# Fitting a nanobody to a PspA-associated domain

The surface covered by this nanobody, on a PspA-associated domain-containing protein, was made of short strands, proline-containing loops and part of a helix. It offered hydrophobic side chains bordered by charged, mostly acidic ones.

Target sequence: MIVRIFGDQQYRLDDDRHGPLNELDDAVVTAVERGDQAGYRERFDALLAFVRSNGTPLADDELIGSDVLLPPDDLTFDEAGREFNGEGLVPDPADA

Starting nanobody: EVQLVESGGGLVQAGGSLRLSCVASGITISRSMNAWYRQPPGNERDWVATIFGSRTESADSVKGRFTVSRDNAKNTLYLQMNSLEPEDTATYYCWDNKYRIWGQGTLVTVSS

Backbone model:
């Protein structure tokens, strides 16, 4: 799966990382839905850190269309309330 | 039906300018991320520029020459392309991140 982070770069994640990525995405959605601003900040930071730690950066000549486009690090809680509308940003593994 | 329709592509001489439009139908252009990608002939699709709220970023190869913008009242995403080079020749696609959809693309050809 290919993930691009706004203001960063594109990462390749192995298929077995999709499940853990979805769990992090769901945690962000939950924090937003509950109005938990501190929980949102922690969970979104963890989501981006997971991609950066578990992904392999793609070389410039390997740039291809992303499966997932993630917002920037400084996404505010108000902006997140508009972006994470219950379905999150990461496709579920069963969404085939 | 939900779709994105690009337009404004064509043949232009090097050094020229072109403005691409991407009109959304069946959805309102979201405040999530919208992006432009391009696919040069015989090559992979490359990221060009992204807009999110008032924030924009662009690939190094187009920085300072291409400007992404949008008009929410017209439900339209734009790409202003200046100082065009033959290397900018590609089919240009718009992307909506909330709905995860592509447009059909519009061909830009830059002649020397």
């Amino acid at each position: 799966m290919i993930v691009r982070i706004f203001g960063d770069q594109q990462y390749r994640l192995d298929d077995d990382r999709h499940g853990p990525l979805n769990e992090l995405d769901d945690a962000v959605v939950t924090a937003v839905e509950r109005g938990d601003q501190a929980g949102y900040r922690e969970r979104f930071d963890a989501l981006l850190a997971f991609v950066r730690s578990n992904g392999t950066p793609l070389a410039d000549d390997e740039l291809i269309g992303s499966d997932v486009l993630l917002p920037p690090d400084d996404l505010t809680f108000d902006e997140a309330g508009r972006e994470f509308n219950g379905e999150g940003l990461v496709p579920d593994p069963a969404d085939a | 039906e939900v779709q994105l329709v690009e337009s404004g592509g064509g043949l232009v001489q090097a050094g020229g300018s072109l403005r691409l439009s991407c009109v959304a139908s069946g959805i309102t252009i979201s405040r999530s991320m919208n992006a432009w990608y391009r696919q040069p002939p015989g090559n992979e699709r490359d990221w060009v520029a992204t807009i999110f709220g008032s924030r924009t970023e662009s690939a190094d190869s187009v920085k300072g020459r291409f400007t992404v913008s949008r008009d929410n009242a017209k439900n339209t995403l734009y790409l202003q392309m200046n100082s065009l080079e033959p290397e900018d020749t590609a089919t240009y696609y718009c992307w909506d991140n909330k709905y995860r959809i592509w447009g059909q693309g519009t061909l830009v050809t830059v002649s020397s």

Every structure here was predicted, and every verdict on binding was computed from those models, not measured. Numbering is sequential along each chain, not an antibody scheme. Changes were always in the binder, and the residues named as their contacts belong to the target.

## Step 1

Threonine 56 to isoleucine in CDR2 was paired with lysine 98 to serine in CDR3. The threonine had grazed Phe6, and the lysine Asn85. Predicted binding was essentially unchanged, so the starting design remained the current lead. Both new side chains made only glancing contacts, which may explain the indifference.

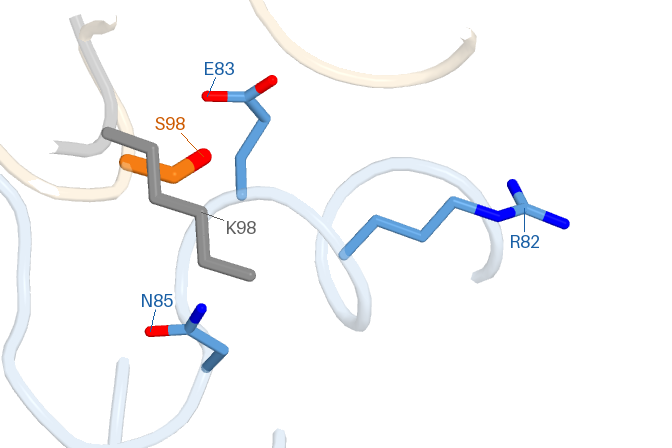
Lysine 98 to serine near Arg82, Glu83 and Asn85, with the old side chain gray, the new one orange and target residues blue. Only one of the repeated predictions is pictured each time, with dashes for its possible hydrogen bonds; the text goes by what most predictions agree on, which may be fewer bonds.

## Step 2

Asparagine 97 to tryptophan and arginine 100 to valine both altered CDR3. Asn97 had rested against Leu69 and hydrogen-bonded to its backbone, while Arg100 lay against Pro91. The pair was predicted to impair binding severely and was dropped. The binder could no longer be placed reliably. Crowding at 97 or lost reach at 100 could have been responsible.

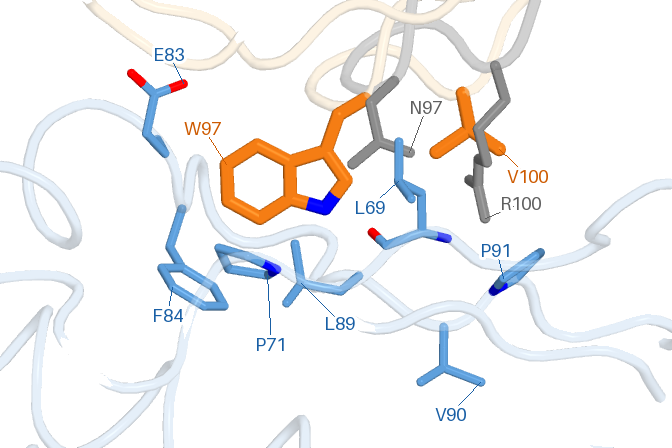
Asparagine 97 to tryptophan and arginine 100 to valine, with target Leu69, Leu89 and Pro91.

## Step 3

Threonine 28 to aspartate changed a CDR1 residue with no steady contact, and lysine 98 to glycine removed the side chain that brushed Asn85. This design was expected to be a stronger binder and became the current lead. Asp28 remained free, but the Gly98 backbone hydrogen-bonded to Asn85, and binder Asn97 bonded to Glu83. Glycine may have let CDR3 settle closer, though the aspartate could also have contributed.

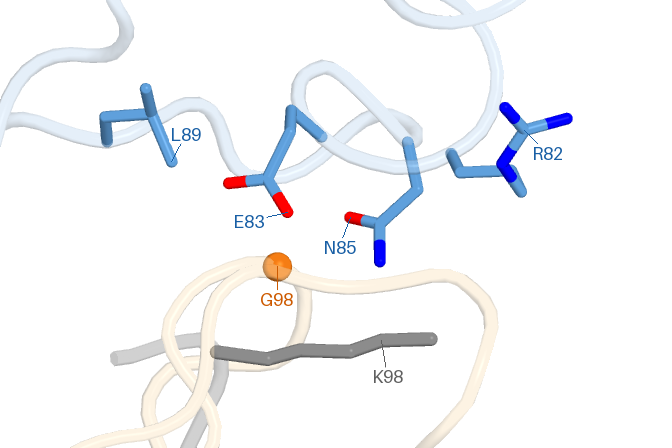
Lysine 98 to glycine beside target Glu83 and Asn85.

## Step 4

Arginine 31 to lysine in CDR1 accompanied phenylalanine 52 to tryptophan in CDR2. Arg31 had leaned on Arg82, and Phe52 on Phe6, Pro72, Leu75 and Glu79. Binding was predicted to weaken sharply, and neither change was kept. Lys31 made little contact. Trp52 held Leu75 and hydrogen-bonded to Glu83 but left Phe6 and Pro72, while CDR3 lost its new bonds. The larger ring may have displaced the binder.

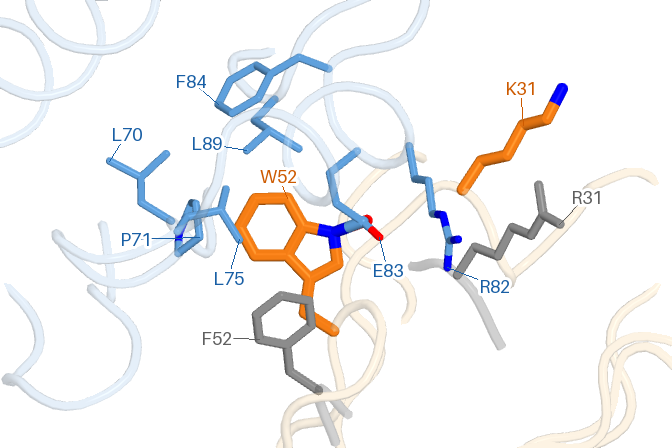
Phenylalanine 52 to tryptophan and arginine 31 to lysine, with target Leu75, Arg82 and Glu83.

## Step 5

Next came arginine 55 to isoleucine in CDR2 and arginine 100 to glutamate. Arg55 had lain against Phe6 and formed a salt bridge with Asp74, and Arg100 had touched Leu89 and Pro91. The variant was expected to be a far weaker binder and was discarded. No dependable binding position emerged. Removing positive charge and adding negative charge probably suited this acidic surface poorly.

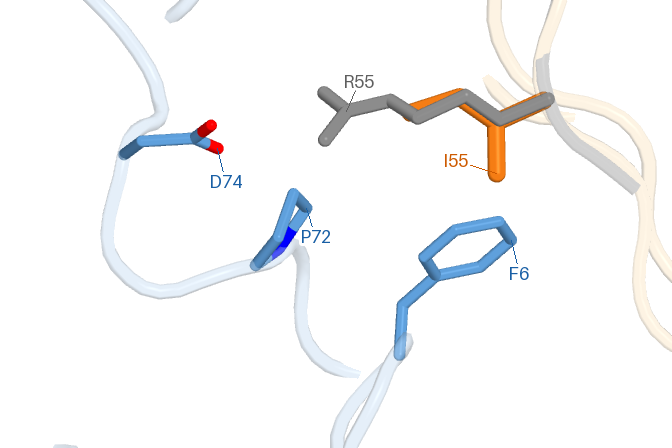
Arginine 55 to isoleucine, laid onto the earlier design's pose, near target Phe6, Pro72 and Asp74.

## Step 6

Threonine 50 to asparagine and threonine 56 to phenylalanine both fell in CDR2, where Thr50 sat against Phe6 and Thr56 only skimmed it. Together they were predicted to weaken binding, so the current lead stood. Asn50 reached Leu69 as well as Phe6, but the binder's framework Tyr37 lost Leu69, and Phe56 gained nothing. An amide may have been too polar for this hydrophobic spot.

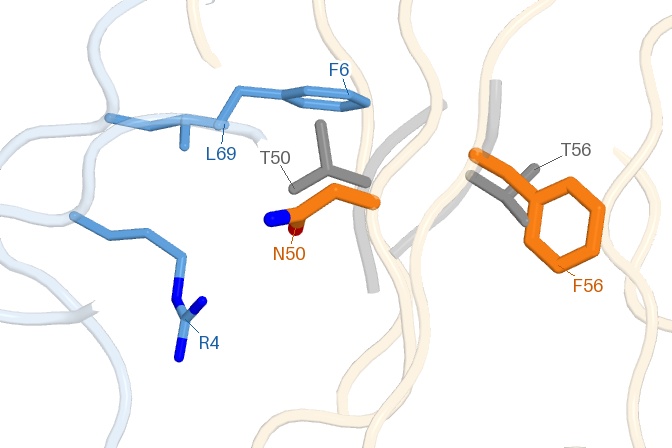
Threonine 50 to asparagine and threonine 56 to phenylalanine, with target Arg4, Phe6 and Leu69.

## Step 7

Asparagine 34 to methionine, at a CDR1 position without steady contact, came with phenylalanine 52 to leucine, replacing the ring that spanned Phe6, Pro72, Leu75 and Glu79. The changes were predicted to improve binding, and both were carried forward. Met34 stayed off the target and Leu52 retained only Pro72, yet binder Tyr37 and Gly98 gained hydrogen bonds to the Ser66 backbone and Glu83, respectively. A smaller residue at 52 may have allowed better seating, or methionine may have helped from within the fold.

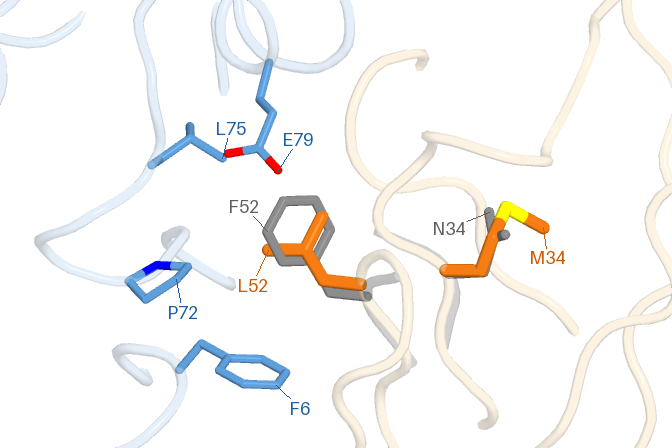
Phenylalanine 52 to leucine and asparagine 34 to methionine, with target Phe6, Pro72, Leu75 and Glu79.

## Step 8

Serine 32 to tyrosine in CDR1 was combined with asparagine 97 to glutamate. Ser32 had brushed Glu83, and Asn97 held Leu69 and its backbone. A large loss of binding was predicted, and the pair was set aside. Glu97 kept the Leu69 contacts and Tyr32 touched little, but binder Met33 and Gly98 lost Glu83. Added bulk at either position, or an acid near Glu83, may have disturbed the fit.

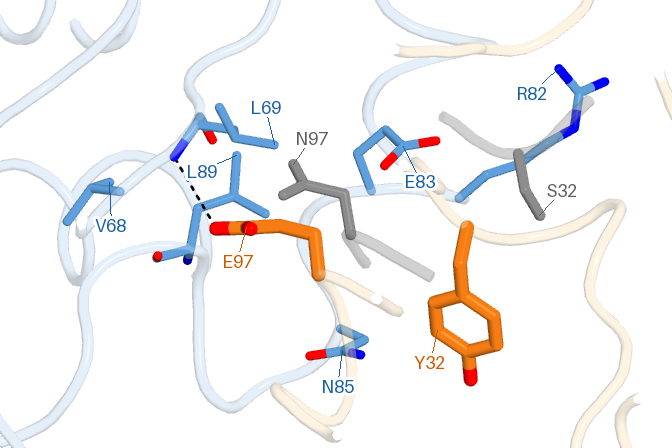
Asparagine 97 to glutamate and serine 32 to tyrosine, with target Leu69, Arg82 and Glu83.

## Step 9

Arginine 31 to glycine removed a side chain lying against the like-charged Arg82, while threonine 56 to aspartate changed a marginal neighbor of Phe6. This combination was predicted to strengthen binding and became the current lead. Gly31 had no steady contact and Asp56 stayed peripheral, but binder Ser32 now met Arg82. Relief of charge repulsion was a plausible reason, though not an isolated one.

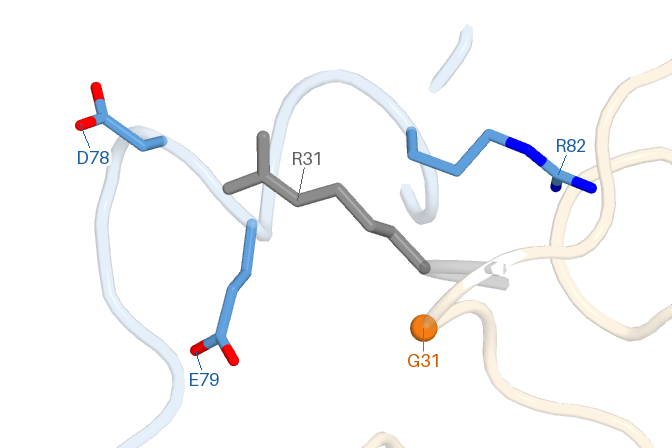
Arginine 31 to glycine near target Asp78, Glu79 and Arg82.

## Step 10

Serine 32 to isoleucine was tried with glutamate 57 to aspartate in CDR2. Ser32 had hydrogen-bonded to Arg82, and Glu57 had lain against Phe6 and bonded to the Gly7 backbone. The result was expected to be a weaker binder and was not kept. Asp57 preserved its contacts. Ile32 touched Arg82 without bonding, and binder Asp96 and Tyr99 lost that arginine, suggesting that a small polar residue served better at 32.

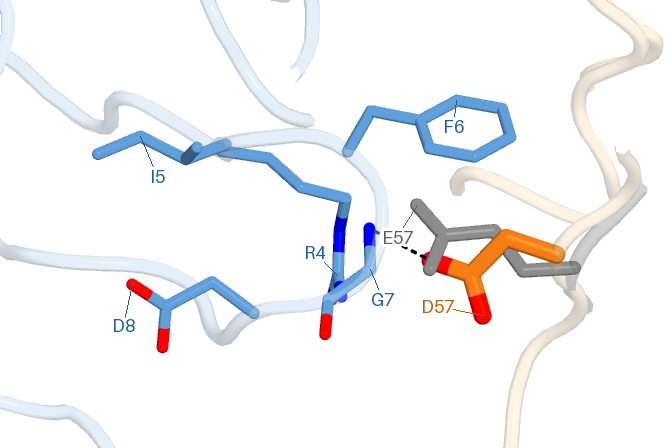
Glutamate 57 to aspartate beside target Phe6 and Gly7.

## Step 11

Glutamate 57 to tryptophan replaced the partner of Phe6 and Gly7, and aspartate 96 to glutamine replaced a CDR3 acid salt-bridged to Arg82. They were predicted to impair binding, leaving the current lead in place. Trp57 covered Phe6 and Pro72 but gave up the Gly7 bond, and Gln96 held nothing steadily. The added hydrophobic contact apparently did not repay the polar losses.

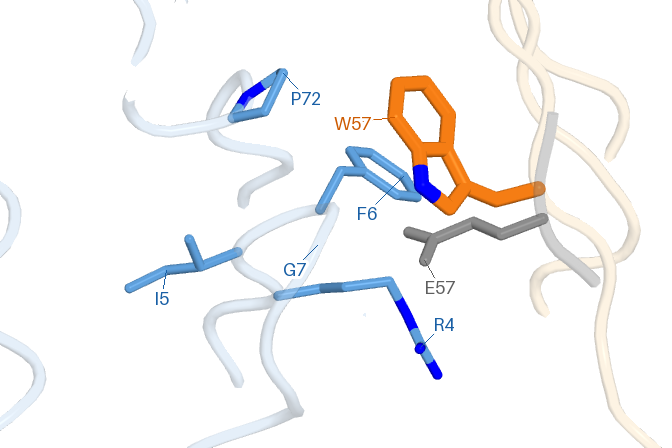
Glutamate 57 to tryptophan, with target Phe6, Gly7 and Pro72.

## Step 12

Isoleucine 27 to tyrosine in CDR1 went with asparagine 97 to threonine. Ile27 had just reached Arg82, while Asn97 bonded to the Leu69 backbone. Binding was predicted to weaken greatly, and both were dropped. Tyr27 made no steady contact. Thr97 still touched Leu69 but bonded to Glu83 instead, and binder Ser32 and Asp96 released Arg82. With tryptophan and glutamate also faring badly, asparagine's particular shape and polarity seemed to matter.

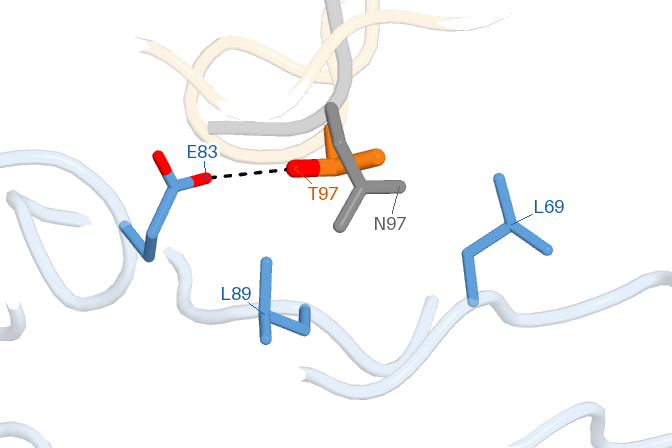
Asparagine 97 to threonine, with target Leu69, Glu83 and Leu89.

## Step 13

Leucine 52 to arginine and aspartate 56 to asparagine changed CDR2, where Leu52 now rested on Phe6 and Pro72 and Asp56 skirted Phe6. The design was expected to be a much weaker binder and was abandoned. Arg52 kept those contacts and added salt bridges to Asp74 and Glu79, while Asn56 stayed marginal. However, binder Met33 lost Leu70 and Tyr37 lost Ser66. As with tryptophan, size at 52 may have shifted the interface.

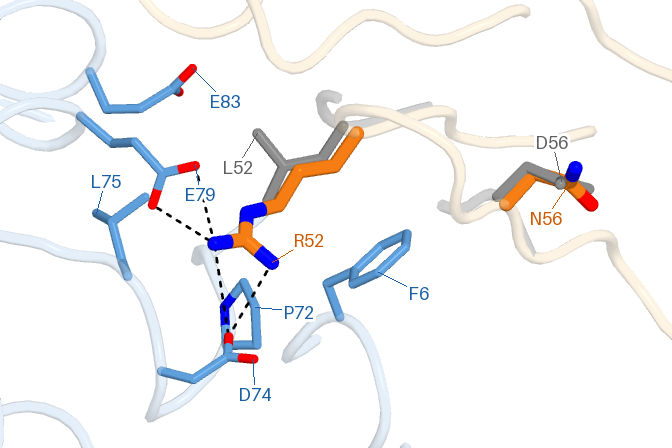
Leucine 52 to arginine and aspartate 56 to asparagine, with target Phe6, Pro72, Asp74 and Glu79.

## Step 14

Isoleucine 51 to phenylalanine, at a CDR2 position grazing Phe6, accompanied glutamate 57 to aspartate, which shortened the partner of Phe6 and Gly7. The pair was predicted to impair binding heavily and was not retained. Asp57 again kept its contacts, Phe51 made no steady ones, and binder Tyr37 lost Ser66 and Leu69. The ring may have distorted the loop's base, but the contacts offered little direct explanation.

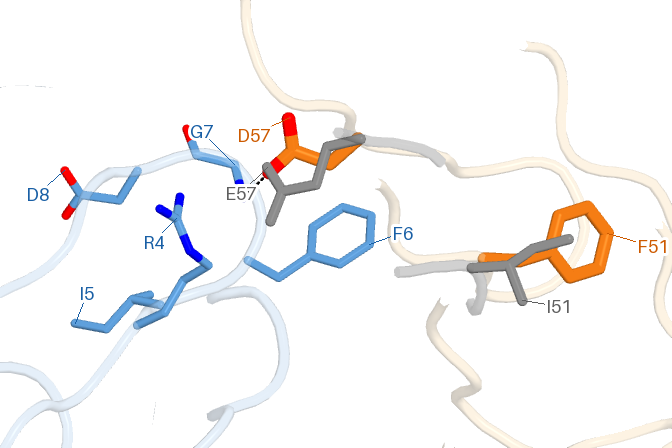
Glutamate 57 to aspartate and isoleucine 51 to phenylalanine near target Phe6 and Gly7.

## Step 15

Methionine 33 to valine in CDR1 was joined by arginine 100 to histidine. Met33 had reached Phe6, Leu69, Leu70 and Pro71, with its backbone bonded to Glu83. Arg100 had engaged Glu87, the Gly88 backbone and Leu89. A far weaker binder was expected, and the current lead stayed. Val33 touched only Glu83, and His100 lost the Glu87 salt bridge. Both replacements probably lacked the necessary reach.

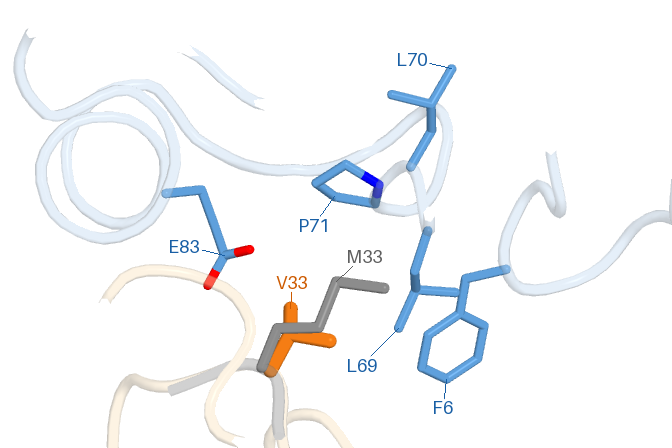
Methionine 33 to valine, with target Phe6, Leu69, Leu70, Pro71 and Glu83.

## Step 16

Aspartate 56 to asparagine, at the edge of Phe6, came with aspartate 96 to glutamate, lengthening the salt-bridge partner of Arg82. These changes were predicted to weaken binding and were left out. Asn56 remained peripheral, while Glu96 lost Arg82 and approached the like-charged Glu83. Since glutamine had also lost the bridge, length appeared to matter as well as charge.

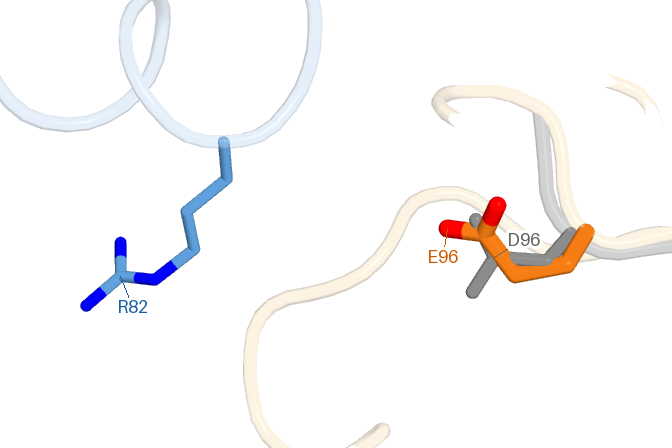
Aspartate 96 to glutamate beside target Arg82.

## The final design

The best design came from step 9 and was predicted to bind far more strongly than the start, with a confidently modelled interface. It carried Asp28, Gly31, Met34, Leu52, Asp56 and Gly98.

Final sequence: EVQLVESGGGLVQAGGSLRLSCVASGIDISGSMMAWYRQPPGNERDWVATILGSRDESADSVKGRFTVSRDNAKNTLYLQMNSLEPEDTATYYCWDNGYRIWGQGTLVTVSS

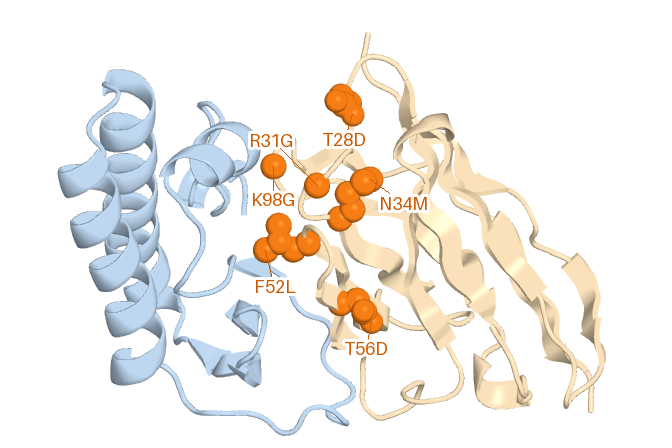
The whole final complex, with the target pale blue, the binder pale orange and side chains that differ from the start as orange spheres.

## What this target wants

Changes always came in pairs, so these preferences are inferences. Over the target's hydrophobic center of Phe6 and Leu69 to Pro72, the predictions favored a long, flexible Met33, a compact Leu52 and a small Thr50, supported by framework Tyr37 and Trp47. Around it they favored well-placed polar groups: Asn97 to the Leu69 backbone, Glu57 to the Gly7 backbone and the Gly98 backbone to Asn85.

At the charged rim, the predictions favored binder Arg55 and Arg100 facing the target's Asp74 and Glu87, and short Ser32 and Asp96 meeting its Arg82. They disfavored a positive charge at binder position 31, added bulk at 32, 51 or 52, and every replacement tried at 96, 97 or 100. New contacts generally did not pay when they came at the expense of this arrangement.